# Mutating a minibinder against a bacterial HEPN domain protein

The target is a bacterial HEPN domain protein.

Target sequence: MRHSRELADVLLRKAEQDEFALDKLIPDPNSPDEIIGFHAQQAIEKMLKAVLASAAVRYRYTHDLVELLDLLRKNSIACPKELEDVTALTPFAAILRYEDEVVQTERPLDRLWARACVRRVRVWAVSAMREKRTD

Starting binder sequence: SSDESLEIALYYILMPYSVKKYKKERKELLEEIGEDDTEENSKKLNKFFDEFFKKMFKKEKKLIDKYKGTGKDFSNITDEELDKILDSL

This is the structural model for those sequences.
Amino acid sequence: MRHSRELADVLLRKAEQDEFALDKLIPDPNSPDEIIGFHAQQAIEKMLKAVLASAAVRYRYTHDLVELLDLLRKNSIACPKELEDVTALTPFAAILRYEDEVVQTERPLDRLWARACVRRVRVWAVSAMREKRTD
Amino acid sequence: SSDESLEIALYYILMPYSVKKYKKERKELLEEIGEDDTEENSKKLNKFFDEFFKKMFKKEKKLIDKYKGTGKDFSNITDEELDKILDSL
């Protein structure tokens, strides 16, 4: 349990770095929406993994938020229904990883919605880890 | 501009469509390969994830390029109609 708690804490601290980036990039109209979406997806990915790690649930190397949410449910970790909306950020994990060329979306991103998604997941993750700890 | 309006409308339609399609095809892949947490299955899932969204983003660009300026209305388009259009691109 000590190593899984330490991993969970590291993941939350790394997610804070993505949140810091979001807070710097969102107000700047020159910031690419792809990078904002990437950091929002990365923050949420790390928070979901932190909850899984705190519960000693193994997860594979993945950026897939759908898979991580399914894993939480399979392990009876209560996940509010409103968190399902964050799966819409899943594609942003793939958009900057195109090896042979830069792939850009022409889709606009609702930046305030993306930031709110990250906040909702953080609030839930902190609560979920606190409940697990007192058990 | 009207072209920006098309991109915004397609965003609100294409984003939930693409995730829904991904979920279905991922489930089909899992039924084929099994759910065992092996290195081989992990590589297949990661490859599928990257290829699916890479292909989807490329098709979205082709869709916008084809219908930009045409006045086509996507507001009531069904998933079946989207499947047909995207498969043709």

None of these binders has been made or assayed, so every structure and binding effect here is a prediction.

Variant 1. Phe49Leu, in the binder's second helix, is predicted to be damaging relative to the starting design, our first reference. The phenylalanine lies against target Asp64, Thr90 and Ala93, whereas leucine reaches only Asp64. Binder Ser42 also loses its hydrogen bond to target Arg60. The smaller side chain probably leaves this site underfilled, and the reference stays.

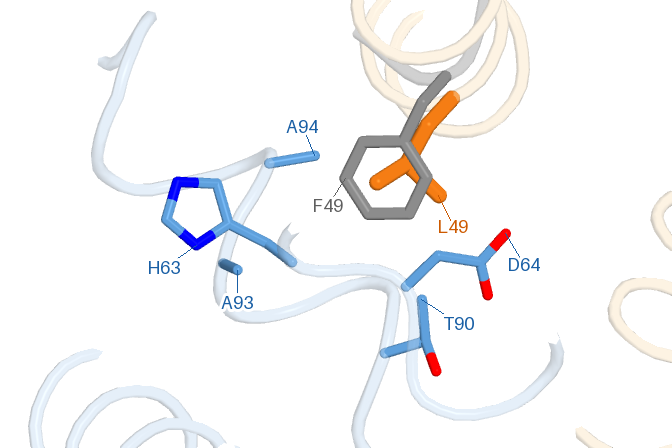
Phe49Leu near target Asp64, Thr90 and Ala93, with the old side chain gray, the new one orange and target residues blue. Here and below, any dashes link polar atoms that lie close in one sampled model; the text counts only contacts that most of the models share.

Variant 2. With Lys23Leu + Asn46Leu, computed binding goes down sharply, and no reliable pose emerges. In the reference, Lys23 in the first helix rests on target Val66, while Asn46 in the second hydrogen-bonds to target Arg60 and the backbone of Tyr61. Leucine cannot make those bonds, a plausible cause, although the two mutations are not separated.

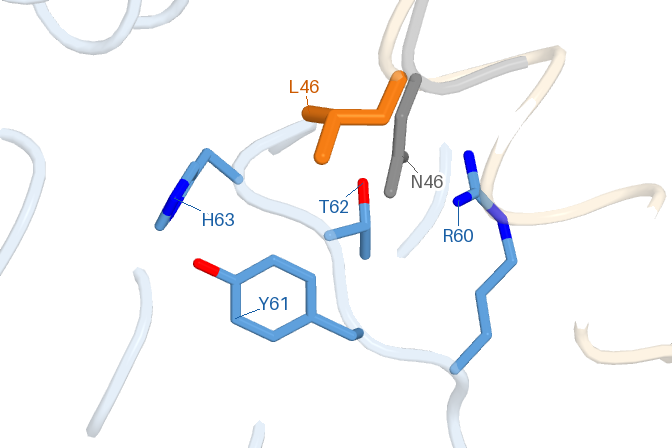
Asn46Leu laid onto the reference pose, near target Arg60 and Tyr61.

Variant 3. Glu4Ser + Tyr11Phe gives a predicted gain. Position 4, in a loop near the binder's N-terminus, has no lasting target contact in either form. In the first helix, Tyr11 lies on target Arg107 and Pro108, but Phe11 settles against target Phe92, Leu109 and Trp113, hydrophobic neighbors that may suit a ring without a hydroxyl. Binder Glu7 and Met15 also pick up target Pro108 and Pro91, respectively. Both mutations enter the reference, with neither tested alone.

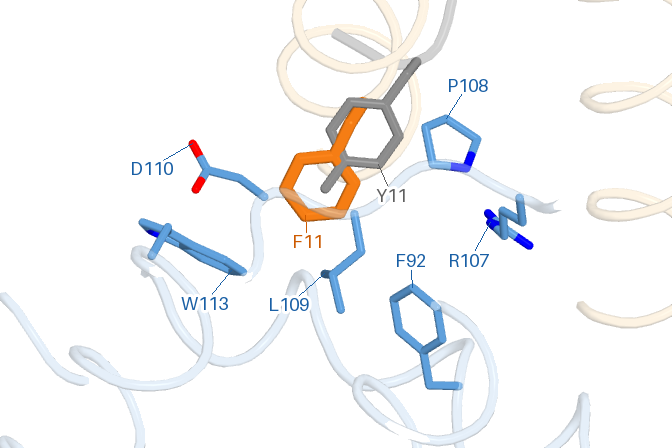
Tyr11Phe among target Phe92, Arg107, Pro108, Leu109 and Trp113.

Variant 4. Phe49His makes a far poorer predicted binder, whose placement on the target is uncertain. The reference's Phe49 touches target His63, Asp64, Thr90, Ala93 and Ala94. Histidine is aromatic but smaller and more polar, which suggests that this site needs nonpolar bulk as well as a flat ring.

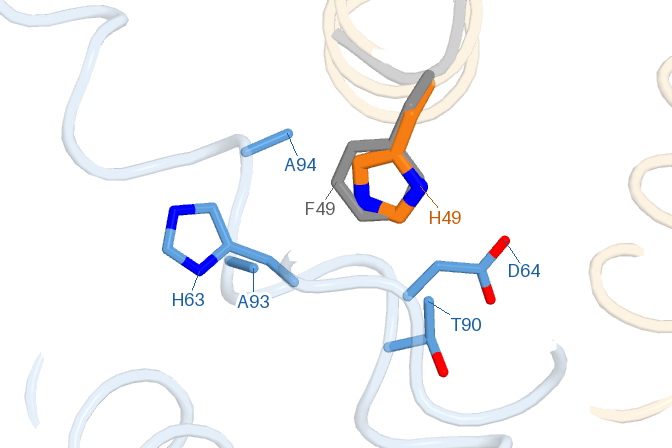
Phe49His laid onto the reference pose, near target His63, Asp64, Thr90, Ala93 and Ala94.

Variant 5. Ser18Phe + Lys58Pro brings a large predicted loss, with no dependable pose. Ser18 only grazes target Pro91, and Lys58 only grazes target Glu101, so little direct contact is at stake. A bulky ring could crowd the first helix against the target, or proline could disrupt the second helix.

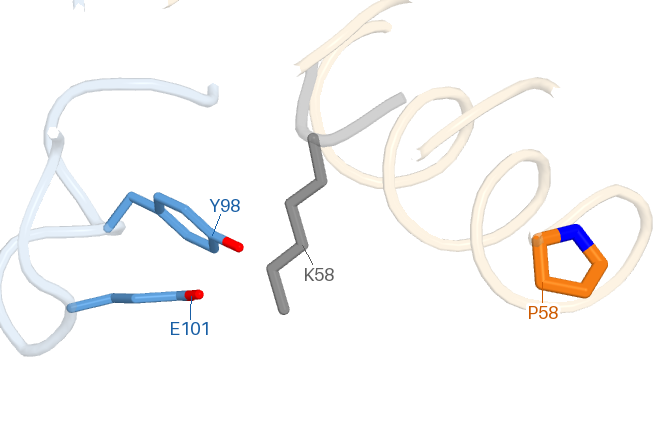
Lys58Pro laid onto the reference pose, near target Tyr98 and Glu101.

Variant 6. The modelled interaction gets weaker with Asn46Ser + Asp65Glu. Ser46 keeps the hydrogen bond to target Arg60 but drops the one to the Tyr61 backbone, perhaps because it is too short. Binder position 65 makes no steady contact either way, and Phe11 leaves target Phe92. The lost backbone bond is a likely contributor, and the reference is kept.

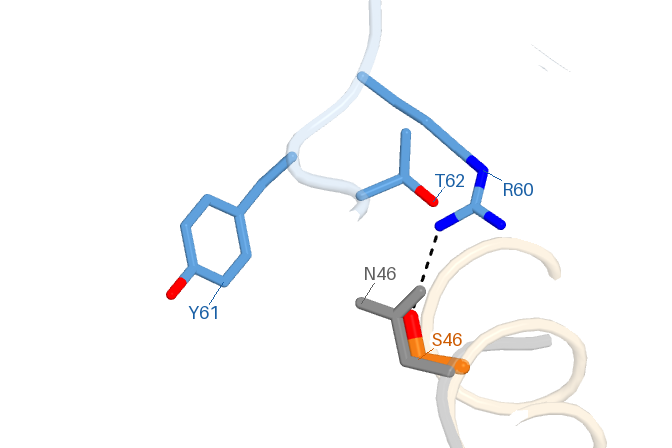
Asn46Ser beside target Arg60, Tyr61 and Thr62.

Variant 7. Phe53Ile is predicted to be very damaging. In the second helix, Phe53 covers target Thr90 and Pro91; isoleucine keeps Pro91 but trades Thr90 for Ala94, and binder Phe11 again leaves target Phe92. Hydrophobicity alone seems insufficient here, as a branched side chain cannot reproduce the broad face of a ring.

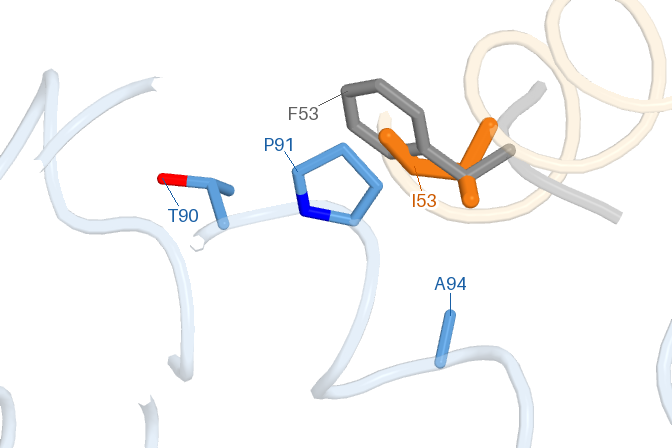
Phe53Ile beside target Thr90, Pro91 and Ala94.

Variant 8. Ile8Arg is predicted to be tolerated, with no clear change. Ile8, in the first helix, just brushes target Pro108, and arginine finds no steady partner. Target Phe92 exchanges binder Phe11 for Met15. Position 8 appears peripheral, and the mutation is not kept.

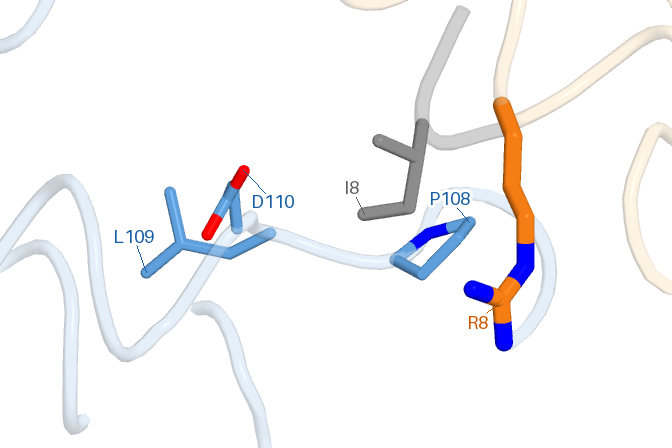
Ile8Arg near target Pro108, Leu109 and Asp110.

Variant 9. For Glu7Phe + Ser42Trp, computed binding drops steeply and the complex cannot be placed with confidence. Glu7 had rested on target Pro108, and Ser42, in the second helix, had hydrogen-bonded to target Arg60. Either large ring might obstruct docking, but the pair does not show which.

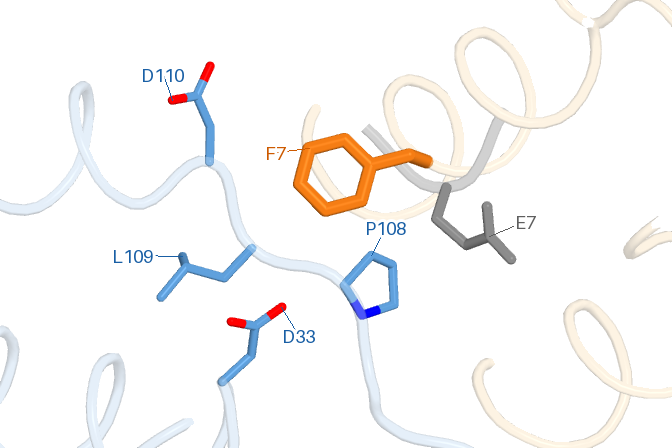
Glu7Phe laid onto the reference pose, near target Pro108, Leu109 and Asp110.

Variant 10. Ser42Glu + Ile64Val is a poorer predicted binder than the reference. Glu42 gives up serine's bond to target Arg60, instead leaning on target Tyr61 and hydrogen-bonding to its backbone. Despite its charge, it forms no salt bridge with that arginine. Binder position 64 has no steady contact before or after, so the exchange at 42 may be the cost.

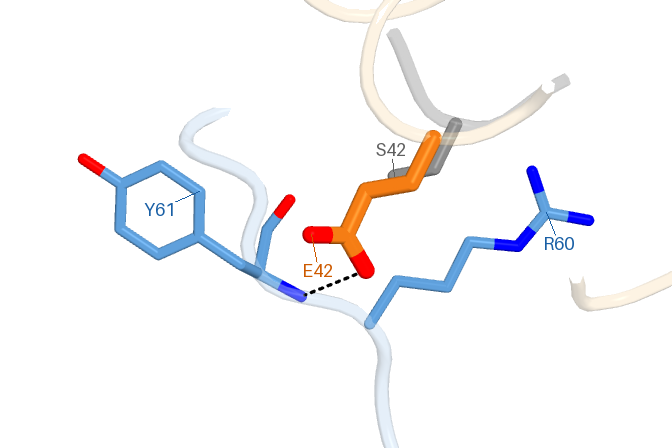
Ser42Glu beside target Arg60 and Tyr61.

Variant 11. Tyr22Lys leaves the modelled interaction much weaker, without a trustworthy pose. From the first helix, Tyr22 both hydrogen-bonds to target Asp64 and packs against it. Lysine offers a complementary charge, but apparently that cannot replace a rigid ring holding a hydroxyl in position.

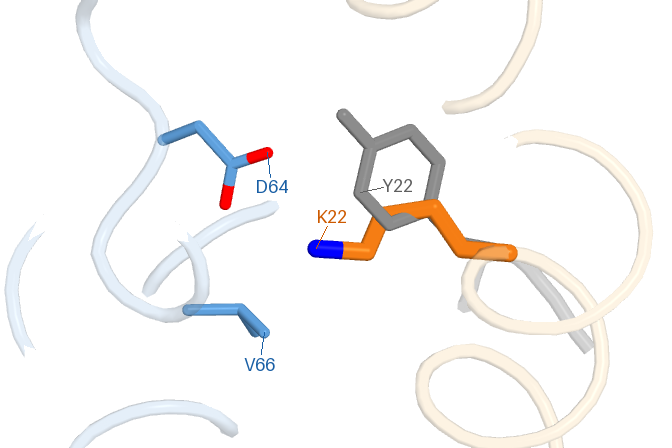
Tyr22Lys laid onto the reference pose, near target Asp64 and Val66.

Variant 12. Phe49Leu + Asp50Gln produces a predicted loss. Leu49 again retains only target Asp64. Gln50 lies against target Tyr98, replacing aspartate's salt bridge to target Arg97, and binder Ser42 and Asn46 both lose their bonds to target Arg60. A new salt bridge from binder Lys54 to target Glu101 does not compensate. Given variant 1, the leucine could account for the decline.

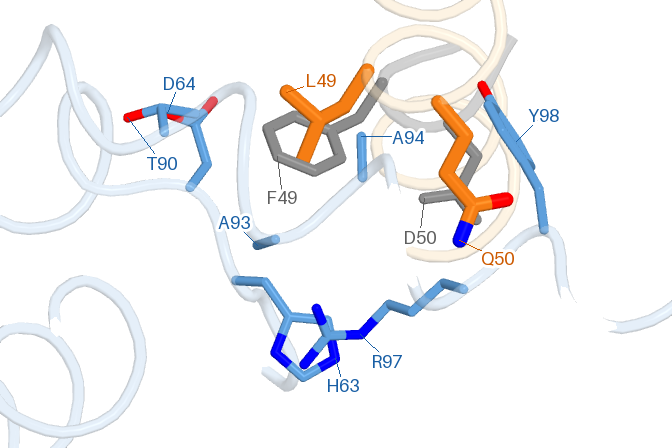
Phe49Leu + Asp50Gln near target Asp64, Thr90, Ala93, Arg97 and Tyr98.

Variant 13. Computed binding goes down with Ser42Glu + Leu45Gly. Both original residues engage target Arg60, by a hydrogen bond and by packing. Glu42 turns to target Tyr61, while Gly45 hardly reaches the arginine and may also loosen the second helix. Binder Arg26 swaps a salt bridge with target Glu67 for one with Asp70. As in variant 10, reduced contact with Arg60 may be responsible.

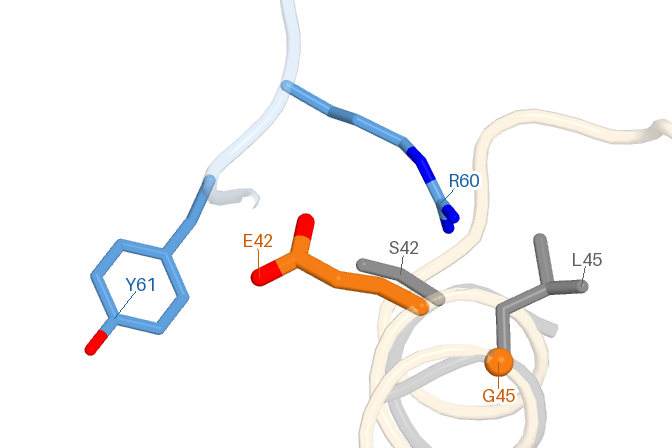
Ser42Glu + Leu45Gly beside target Arg60 and Tyr61.

Variant 14. Phe49Tyr + Phe53Leu is predicted to be severely damaging, and no convincing pose remains. These phenylalanines together cover the target helix from Thr90 to Ala94. An added hydroxyl may not fit at 49, and losing the ring at 53 echoes variant 7, but their shares are unresolved.

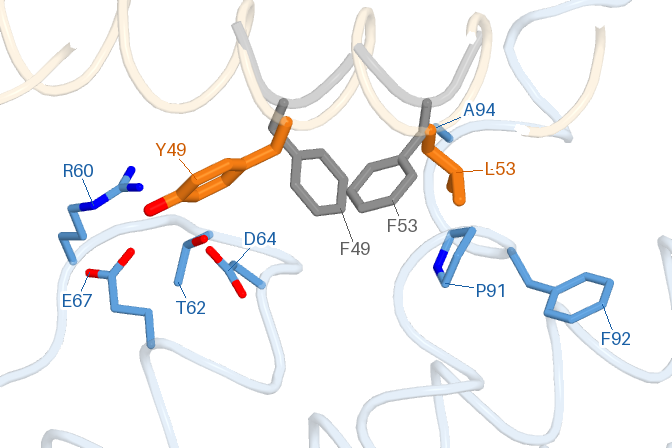
Phe49Tyr + Phe53Leu laid onto the reference pose, near target Asp64, Pro91, Phe92 and Ala94.

Variant 15. Lys54Gly + Lys84Glu leaves computed binding about level. Lys54 only skims target Ala94, and Gly54 skims target Tyr98. Position 84, in the binder's third helix, has no steady target contact. Neither lysine seems essential to this pose, and the reference is unchanged.

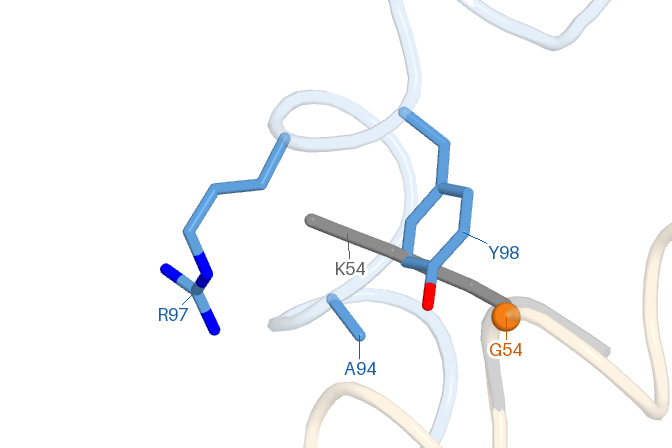
Lys54Gly near target Ala94, Arg97 and Tyr98.

Variant 16. Ile8Ala + Asp65Glu is predicted to be neutral and is not retained. Alanine loses a marginal touch on target Pro108, and binder position 65 still has no partner. Asp65Glu and the departure of Phe11 from target Phe92 both recur here without evident cost, which points toward Asn46Ser as the trouble in variant 6.

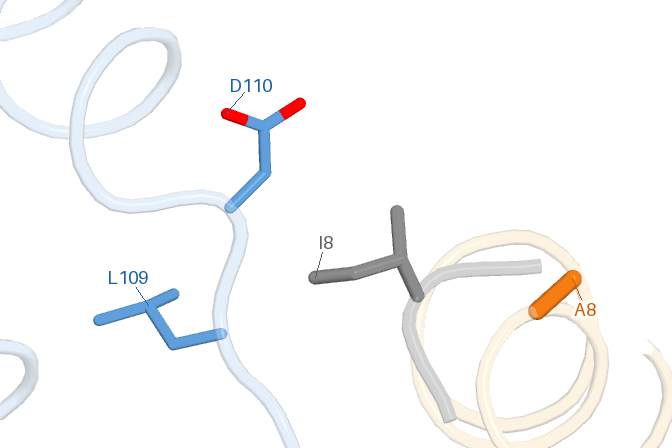
Ile8Ala near target Leu109 and Asp110.

Variant 17. Phe11Arg is predicted to be advantageous and joins the reference. Arg11 leaves the hydrophobic group of target Phe92, Leu109 and Trp113 to lie along target Pro108 and Asp110. Its long chain can pack while its charge may suit the aspartate, although no salt bridge appears. Binder Leu10 gains target Pro108, and Met15 moves from target Pro91 to Phe92, possibly making up for the missing ring.

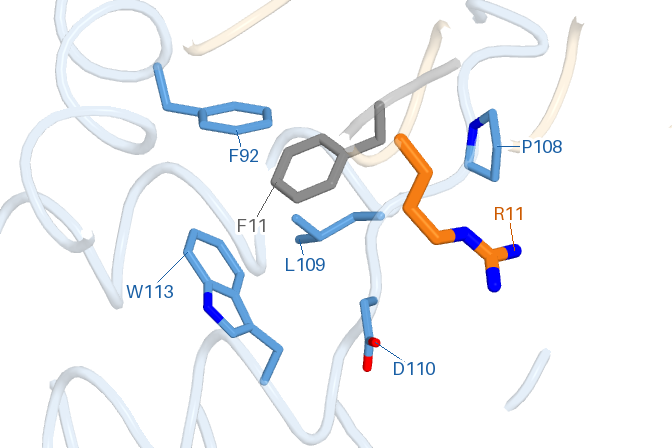
Phe11Arg among target Phe92, Pro108, Leu109, Asp110 and Trp113.

Variant 18. With Phe57Tyr + Glu60Tyr, the modelled interaction gets stronger. Phe57, in the second helix, packs against target Pro91 and Ile95; Tyr57 keeps Ile95 and adds packing and a hydrogen bond to target Glu34. Tyr60 surrenders glutamate's salt bridge to target Arg107 and has no steady contact. The pose shifts, bringing binder Glu7 and Arg11 against that arginine, with Arg11 hydrogen-bonding to its backbone. Either the new hydroxyl bond or the rearrangement could explain the gain, and both mutations are carried forward.

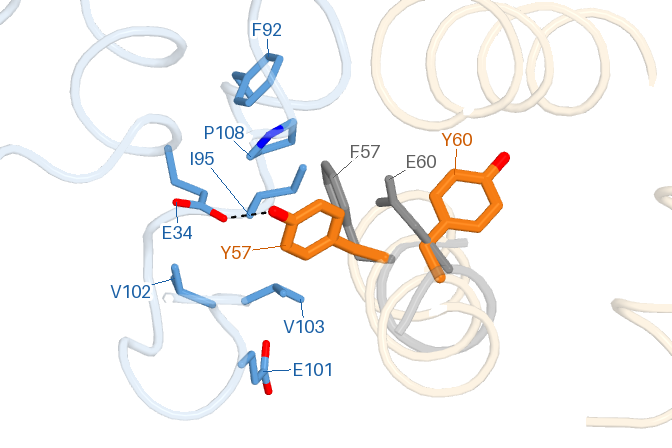
Phe57Tyr + Glu60Tyr near target Glu34, Phe92, Ile95 and Pro108.

Variant 19. Asp50Asn + Ile64Leu causes a large predicted loss. Binder position 50 barely meets target Ala94 in either form. In the current reference, Ile64 in the second helix contacts target Val103 and Glu106, but leucine keeps only Glu106. Binder Leu10, Arg11 and Phe49 also lose packing on target Pro108, Arg107 and Ala94, respectively. This suggests widespread loosening, though the contacts do not show which mutation causes it.

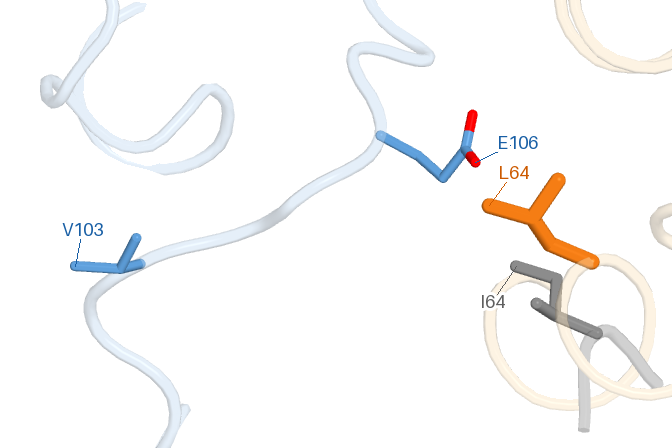
Ile64Leu beside target Val103 and Glu106.

The best design is variant 18, a far better predicted binder than the start, with a confidently modelled interface. It differs from the start by Glu4Ser + Tyr11Arg + Phe57Tyr + Glu60Tyr.

Final binder sequence: SSDSSLEIALRYILMPYSVKKYKKERKELLEEIGEDDTEENSKKLNKFFDEFFKKMYKKYKKLIDKYKGTGKDFSNITDEELDKILDSL

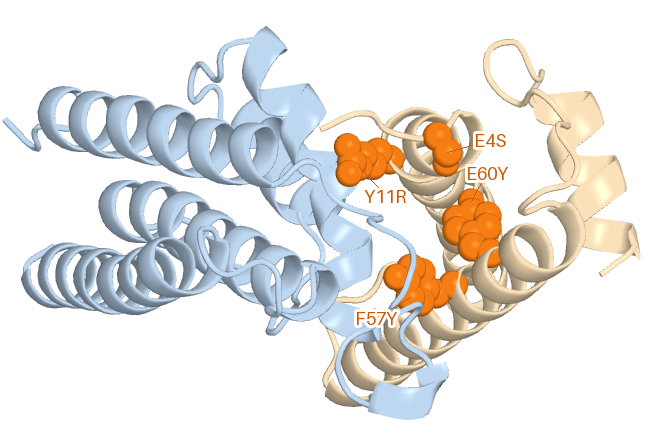
The final complex, with the target pale blue, the binder pale orange and side chains that differ from the start as orange spheres.

Against this target, the predictions favor phenylalanines at binder positions 49 and 53, covering target Thr90 to Ala94, and a tyrosine at 22 bonded to target Asp64. Beside these, they favor Ser42, Leu45 and Asn46 facing target Arg60 and Tyr61, though these were only changed in pairs. They also prefer arginine at 11, along the target's Arg107 to Asp110 loop, and, as part of a paired change, tyrosine at 57 reaching target Glu34. Isoleucine at 64 seems worth keeping against target Val103, while position 8 appears permissive. The predictions argue against aliphatic or more polar replacements for the central phenylalanines, against trading Tyr22 for a simple positive charge and, less certainly, against proline at 58 or bulky rings at 7, 18 and 42.